# Shaping an antibody against a Corynebacterium LuxR family regulator

A surface that mixes opposite charges, exposed backbone and small hydrophobic patches poses an awkward problem: a binder must cover the nonpolar parts while replacing the hydrogen bonds that the polar parts made with water. An antibody Fv faced such a site on a LuxR family transcriptional regulator from Corynebacterium.

Target sequence: MQTINAVAPRPDNARPGVKRLLQGDGANLIVFNFCPGQTLPDHKAAHPITVQCLNGSLEFECGGERFPLKQGEVVHLRAYVPHAVYCPDDALSQGNILLLSMLTGERHGEQDS

Starting antibody: VH: QVQLVQSGAEVKKPGSSVKVSCKASGGTFSNNVVSWVRQAPGQGLEWMGWIITNIGITNYAQKFQGRVIITADESSNTAYMELNSLKSEDTAVYYCAKDAEVETPRGDSIDLDILGIWGQGTMVTVSS VL: DIVLTQTPLSLPVSLGDQASISCRSSQSLLSKKGKNFLHWYLQKPGQSPKLLIYKASNRLSGVPDRFSGSGSGTDFTLKISRVEAEDLGVYFCSQDRYDSPVTFGAGTKLELK

In silico complex, binder last:
């Protein structure tokens, strides 16, 4: 069993702090900690993902649309779909938390059947 | 200090692919951004993309979209750049580079996500 | 993409001269926290680039104090107070503002007259 730990902010960088919280069966859980003005610029993952804001203020961009990522909302993207995340300038000084679930479909700790 | 050791020079024909490796020595890539940058003979530097190594998230320069694949293997502490559909203008030295560790004015060490540590470069020559 | 324009492209010097290299950015590299995402590299013949100055004005450990960086926003300068033989090579500026792809200046070749 693993629990969420605070991910250290990186206030001197343009990109947020990041930590792989969990490498689990079927998914990897990744947490980002944003400071105001930080971005995770247009990027993609090799697996389907879900994305949600756990705390603070974050904006999500995909398909030419940019919108707030409200707490309680979950975005799902297919593999290789480009997307970006922005932390607005008026956000919390740190602790704007993004949870990214990378849906790998992999099992860990088991041999092939 | 971490050193980046790249695979050896390659000679390729147009239309083929190349995969260059970049192995971290004296440390690991864990949670590091690795970028790939190329330099054609007598020319400047051209950024190709990056990967957050143990996360697997990538960002590619638009010029290389569809032709470049950047990967990393956490178990072997190695990043890779594969460039497909090679053309003669792809002849260049290919570098991997990772973030720098710098000292703040207060004396603390922090990692900056800039191109601070560079591999030795891999010459890829594309000719018929 | 953010274009970095370096001047001059070639800078002939005698040893002991002061050298000054300009980098102009097509867009501001200054963050709201007062950080400039502009860096300086030296590439000696047959070698990979080496970082000298990060965030406009900060010398990397081990870089001689004859190197200094200055400027903000769109206009940046690298100065060498007394050129030594080991300083010869090509100097590049680079920007890594994360809402844009990483780009480099075309380079300034510092060479003996």

All structures and effects described here were computed, not measured. HC and LC mark the antibody's heavy and light chains, each numbered sequentially, and residues without a chain label belong to the target.

## The heavy chain CDRs

At the start, CDR-H2 laid HC Ile55 against Val18, Arg20 and Ile30 on the target's strands, and HC Ile57 against His43. CDR-H3 followed the target loop from Arg10 to Arg15.

Changing HC isoleucine 57 to tyrosine appeared to impair predicted binding severely. Isoleucine had offered His43 a compact nonpolar surface, and the longer phenol may not have fitted there. The variant could not be placed reliably on the target, so its contacts were unknown.

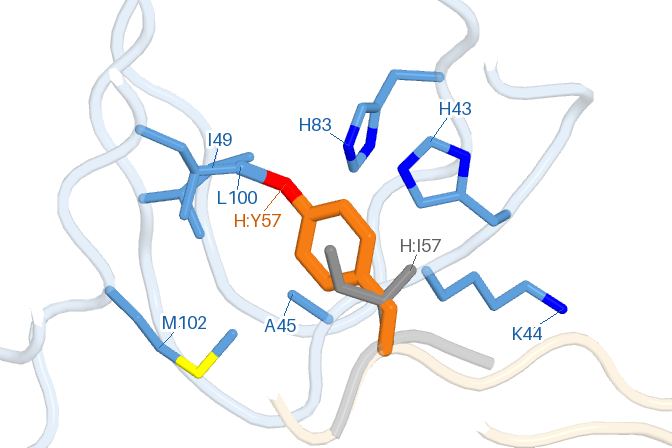
HC isoleucine 57 to tyrosine, with the old side chain in gray, the new one in orange, and target residues including His43, Lys44 and Met102 in blue. Only one of the repeated predictions is pictured each time, with dashes for its possible hydrogen bonds; the description keeps to bonds found in a majority of the models.

A variant combining HC isoleucine 55 to aspartate, HC glycine 56 to aspartate, HC aspartate 113 to threonine and LC phenylalanine 37 to tryptophan greatly weakened predicted binding. It put charge where HC Ile55 had covered a hydrophobic patch, removed the salt bridge from HC Asp113 to Arg15, and enlarged the ring resting on Ala14. No dependable complex emerged, and no single substitution could be blamed.

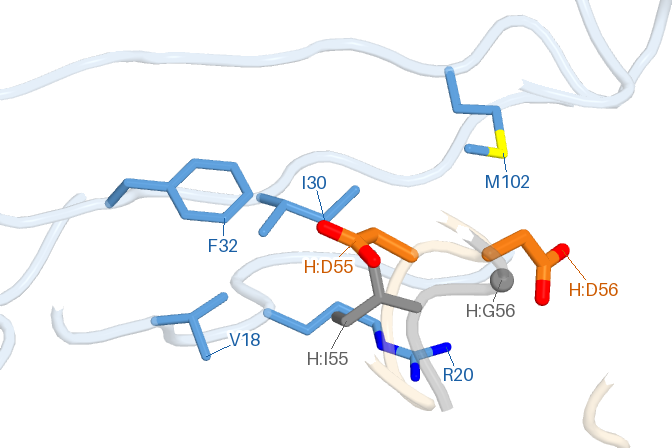
HC isoleucine 55 to aspartate and HC glycine 56 to aspartate, near target Val18, Arg20 and Ile30.

One would expect the HC aspartate 113 to arginine variant to bind far more weakly than the starting design. Aspartate had lain against Asn13 and paired with Arg15. Although the new arrangement was uncertain, repulsion between arginines offered a plausible explanation.

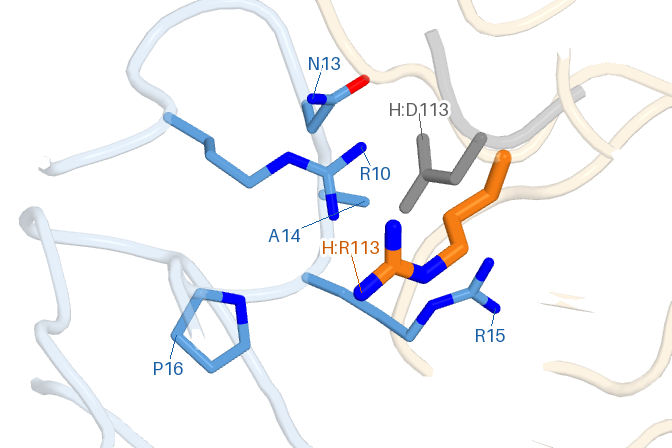
HC aspartate 113 to arginine, overlaid on the earlier pose beside target Arg10, Asn13 and Arg15.

Introducing HC valine 33 to isoleucine, HC asparagine 54 to glutamine, HC leucine 112 to threonine and HC aspartate 113 to glutamate gave much looser predicted binding. The original residues had met Arg15, Arg20 and Asp12, whereas the variant had no trustworthy placement. Glutamate kept the charge at HC position 113, but its extra length, or any accompanying substitution, could have spoiled the fit.

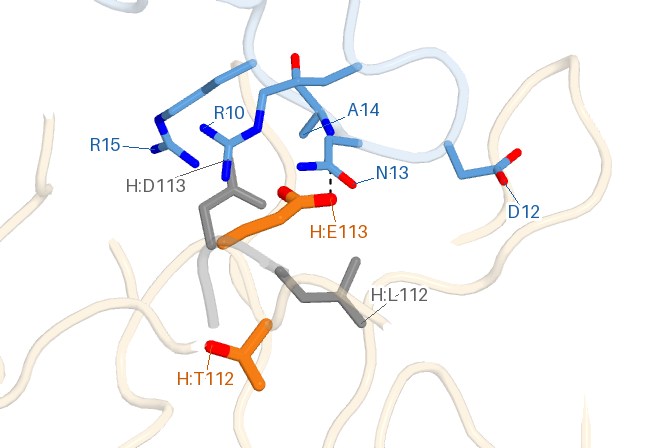
HC aspartate 113 to glutamate and HC leucine 112 to threonine, with target Asp12, Asn13 and Arg15.

For HC leucine 112 to phenylalanine, the computed effect on binding was strongly unfavorable. Leucine had rested against Asp12. A rigid aromatic ring may have been too bulky for this part of CDR-H3, though the modelled complex was too uncertain to show it.

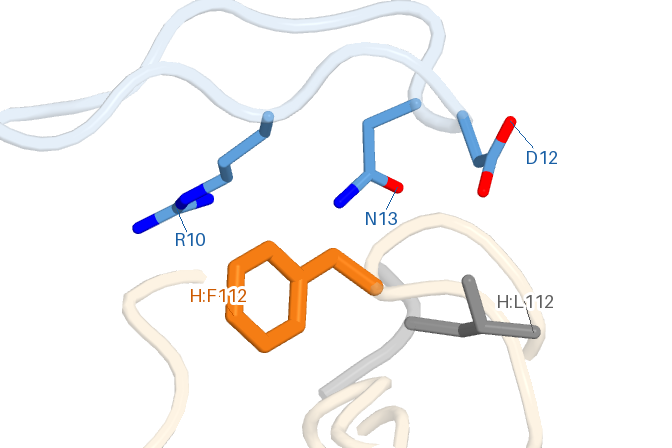
HC leucine 112 to phenylalanine, near target Arg10, Asp12 and Asn13.

Changing HC aspartate 113 to asparagine appeared to damage predicted binding badly, and left the binding mode unresolved. Asparagine has nearly the shape of aspartate but cannot form a salt bridge, so the comparison suggested that negative charge beside Arg15 mattered.

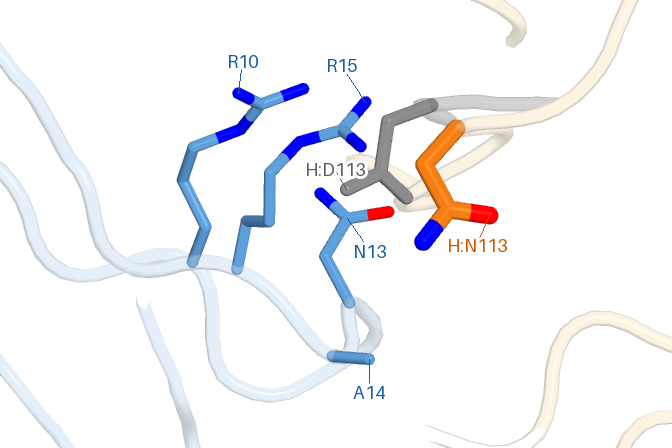
HC aspartate 113 to asparagine, superimposed on the earlier pose with target Arg10, Asn13 and Arg15.

Together, HC asparagine 54 to tyrosine, HC isoleucine 55 to methionine, HC isoleucine 57 to tryptophan and HC isoleucine 110 to asparagine sharply weakened modelled binding. Larger side chains may have crowded the CDR-H2 contacts with Arg20 and His43, while the residue that had touched Asp12 became polar. The new contacts could not be established, nor the causes separated.

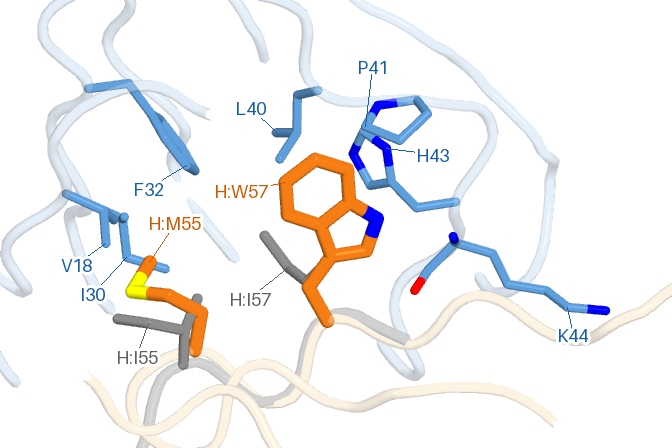
HC isoleucine 55 to methionine and HC isoleucine 57 to tryptophan, overlaid on the earlier pose near target Val18, Ile30, Phe32 and His43.

The HC aspartate 113 to tyrosine variant was expected to bind much more weakly than the starting design, and it found no convincing position on the target. Like arginine and asparagine, tyrosine removed the carboxylate facing Arg15, which made that loss the simplest shared explanation.

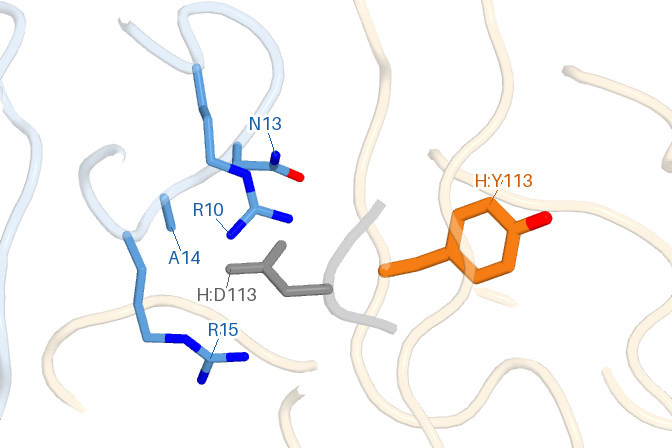
HC aspartate 113 to tyrosine, set on the earlier pose beside target Arg10, Asn13 and Arg15.

Introducing HC valine 33 to alanine gave tighter predicted binding. In CDR-H1, valine had pressed against Arg15, which alanine only grazed. The hydrogen bond from HC Gln65 to Lys44 and the contact of HC Ile110 with Asp12 also disappeared. These losses did not explain the gain, although a smaller neighbor may have let Arg15 settle more comfortably. This variant became the best design so far.

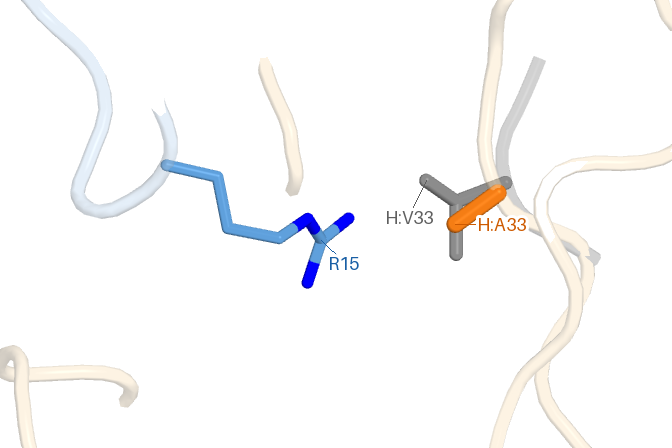
HC valine 33 to alanine, beside target Arg15.

## The light chain CDRs and neighboring CDR-H3

With HC Ala33 carried forward, the computed effect of LC aspartate 99 to asparagine on binding was roughly neutral. In CDR-L3, aspartate had only skimmed Thr39 and Tyr86. Asparagine lay against Ala14, Arg15 and Pro41 and hydrogen bonded to the Thr39 backbone. The added contacts brought no clear benefit, and the substitution was not kept.

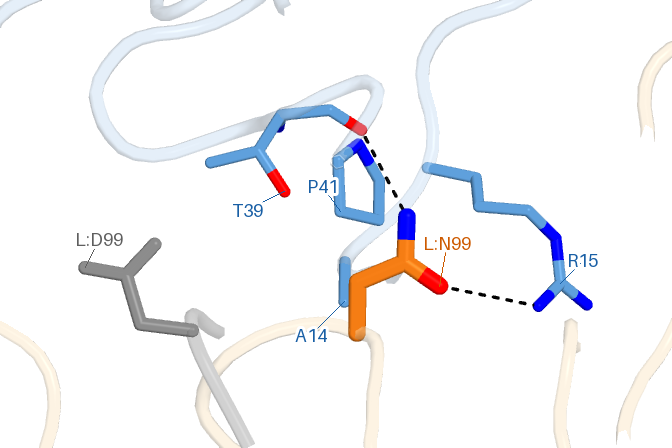
LC aspartate 99 to asparagine, with the earlier antibody overlaid on the new pose near target Ala14, Arg15, Thr39 and Pro41.

Combining HC isoleucine 55 to threonine, HC aspartate 113 to threonine, LC aspartate 96 to arginine and LC arginine 97 to lysine appeared to impair predicted binding severely. In the best design so far, HC Asp113 formed salt bridges with both Arg10 and Arg15, while the two LC residues merely brushed Ala14. Removing acids near those arginines, or reducing the nonpolar surface at HC position 55, could have been costly, but there was no reliable structure to inspect.

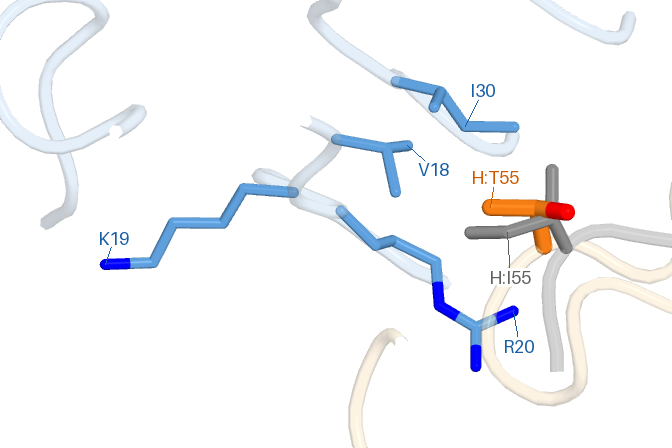
HC isoleucine 55 to threonine, facing target Val18, Arg20 and Ile30.

Changing LC lysine 32 to valine strengthened predicted binding. This CDR-L1 lysine had formed a salt bridge with Asp89 in the starting design, but by now it simply leaned on that residue, as did valine. The contacts therefore left the gain unexplained, though a short side chain may have given up less freedom on binding. LC Val32 joined HC Ala33 in the best design so far.

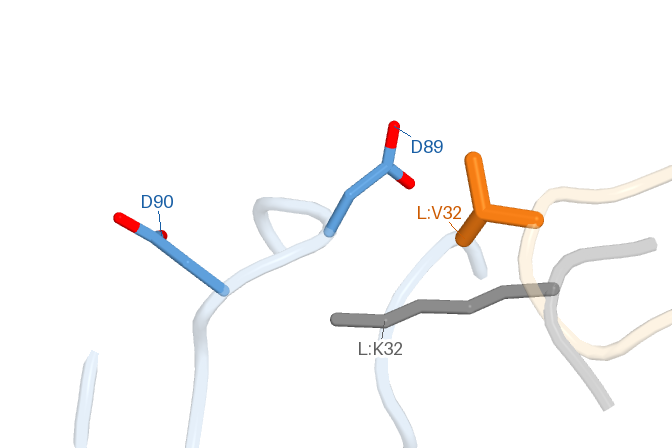
LC lysine 32 to valine, near target Asp89 and Asp90.

Tried on this new background, HC leucine 112 to phenylalanine was expected to make binding far weaker. Leucine now made only glancing contact with Arg10 and Asn13, yet its replacement again left the complex poorly defined. Its size may have mattered for the shape of CDR-H3 as well as for direct contact.

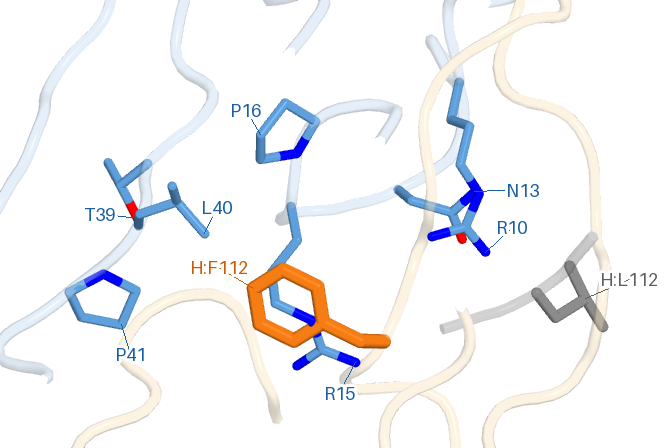
HC leucine 112 to phenylalanine, superimposed on the earlier pose with target Arg10, Asn13 and Arg15.

Introducing HC asparagine 32 to aspartate, LC lysine 33 to arginine, LC lysine 35 to isoleucine and LC tyrosine 98 to glutamate produced tighter predicted binding. LC Lys33 had scarcely reached Pro36, whereas arginine hydrogen bonded to the backbone of Pro11, Asn13 and Pro36 and lay against Cys35 and Gln38. A guanidinium group donates hydrogen bonds in several directions, which suits a cluster of exposed carbonyls.

LC Ile35 made fuller contact with Asp12 than lysine had, and LC Glu98 met Ala14, Gly37 and Gln38 where tyrosine had met Thr39. HC position 32 had no consistent target contact before or after. Elsewhere, HC Asp113 gained packing against Ala14, and LC Lys55 against Asp12. The gain could not be assigned to one substitution, and all four were carried forward.

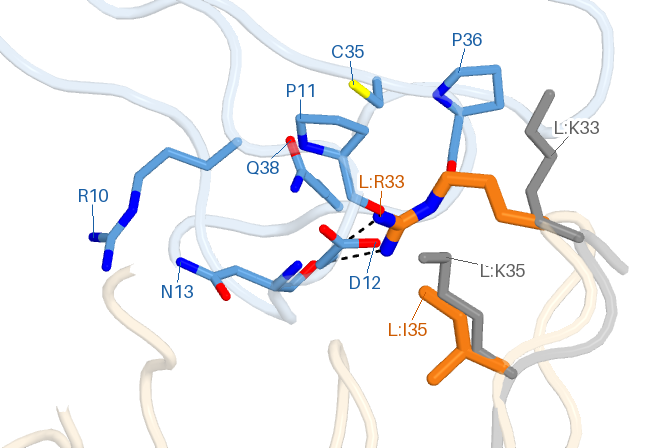
LC lysine 33 to arginine and LC lysine 35 to isoleucine, among target Pro11, Asp12, Asn13, Pro36 and Gln38.

For LC arginine 33 to glutamate, the computed effect on binding was strongly unfavorable, and the variant's placement was doubtful. A carboxylate could not donate the hydrogen bonds that arginine had made to the target backbone, and nearby Asp12 may have repelled it. This supported a positive donor here, without showing how much arginine had added over lysine.

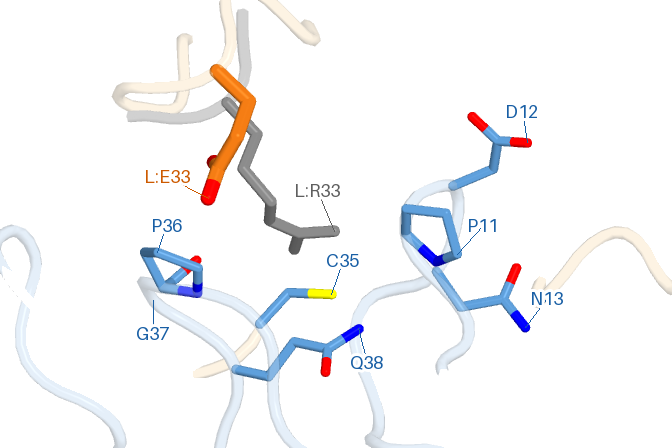
LC arginine 33 to glutamate, overlaid on the earlier pose beside target Pro11, Asp12, Asn13 and Pro36.

Changing LC glutamate 98 to aspartate appeared to impair predicted binding. The shorter acid exchanged packing against Ala14, Gly37 and Gln38 for a hydrogen bond from its backbone to Thr39. LC Asp99 gained a salt bridge with Arg15 and packing against Arg15 and Pro41. However, HC Asp99 lost its salt bridge with Arg10, HC Trp50 its contact with Pro41, and HC Leu112 its contact with Asp12. Since the charge was unchanged, reach seemed to matter, and glutamate stayed.

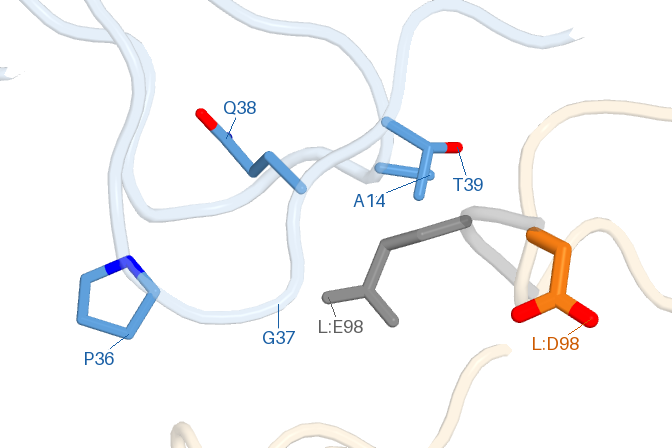
LC glutamate 98 to aspartate, near target Ala14, Gly37, Gln38 and Thr39.

## CDR-H1 and CDR-H2 along the strands and the Pro41 loop

Together, HC asparagine 31 to leucine, HC asparagine 54 to leucine, HC threonine 58 to lysine and HC asparagine 59 to tryptophan greatly weakened predicted binding. HC Leu31 settled against Val18, HC Leu54 against Arg20, and HC Trp59 against Pro41 and Asp42. The existing hydrogen bonds to Arg20 and Asp42 persisted, and the HC Lys58 backbone paired with that of Lys44. Against these additions, HC Ile55 lost contact with Val18. The contacts did not readily explain so large a decline, and the variant was set aside.

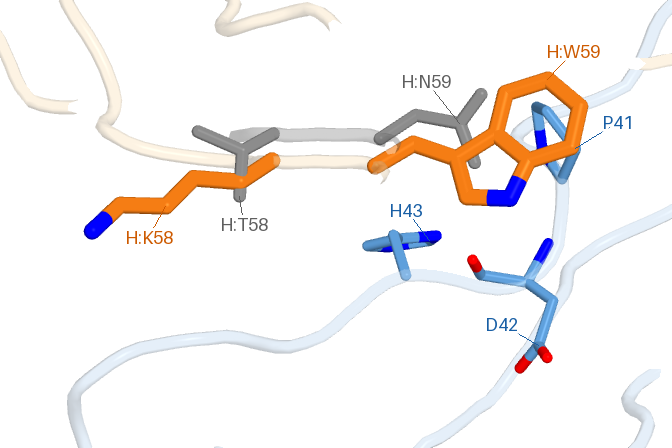
HC asparagine 59 to tryptophan and HC threonine 58 to lysine, with target Pro41, Asp42 and His43.

## The whole interface

The best design overall carried HC asparagine 32 to aspartate, HC valine 33 to alanine, LC lysine 32 to valine, LC lysine 33 to arginine, LC lysine 35 to isoleucine and LC tyrosine 98 to glutamate. It was predicted to bind far better than the starting antibody, and its interface was modelled with confidence.

Final antibody: VH: QVQLVQSGAEVKKPGSSVKVSCKASGGTFSNDAVSWVRQAPGQGLEWMGWIITNIGITNYAQKFQGRVIITADESSNTAYMELNSLKSEDTAVYYCAKDAEVETPRGDSIDLDILGIWGQGTMVTVSS VL: DIVLTQTPLSLPVSLGDQASISCRSSQSLLSVRGINFLHWYLQKPGQSPKLLIYKASNRLSGVPDRFSGSGSGTDFTLKISRVEAEDLGVYFCSQDREDSPVTFGAGTKLELK

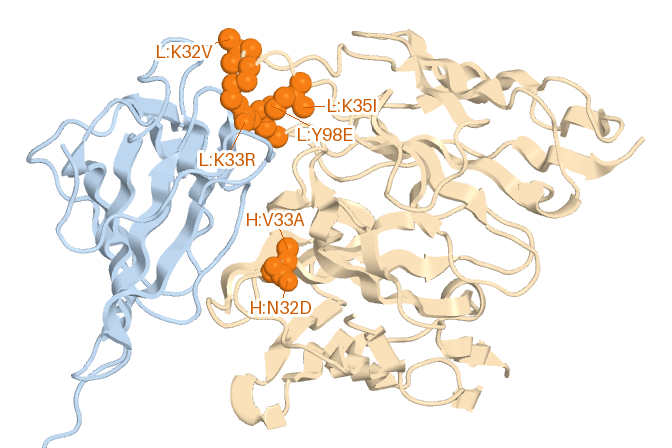
The final complex, with the target in pale blue, the antibody in pale orange and the substituted side chains as orange spheres.

The predictions favored an acidic CDR-H3 against the target's Arg10 to Arg15 loop. In the final complex, HC Asp99 formed the salt bridges to both arginines, while HC Asp113 hydrogen bonded to the backbone of Ala14 and Arg15. Every variant that replaced HC Asp113 fared far worse. Nearby, alanine was preferred to valine at HC position 33, and leucine to phenylalanine at HC position 112.

Over the strands and His43, the favored designs kept the branched, nonpolar HC Ile55 and HC Ile57, although the former was only ever changed in combination. HC Trp50 covered Arg15 and Pro41, HC Asn54 and HC Glu74 held Arg20, and HC Asn59 bonded to the Asp42 backbone.

On the light chain, the predictions favored the compact LC Val32 beside Pro36 and Asp89, the hydrogen bond donor LC Arg33 among backbone carbonyls, and the longer acid LC Glu98 at Gly37 and Gln38. LC Ile35 accompanied them against Asp12 but was never tested alone. The predictions argued against removing the aspartate at HC position 113, placing aromatic bulk at HC positions 57 or 112, putting an acid at LC position 33, and shortening LC Glu98.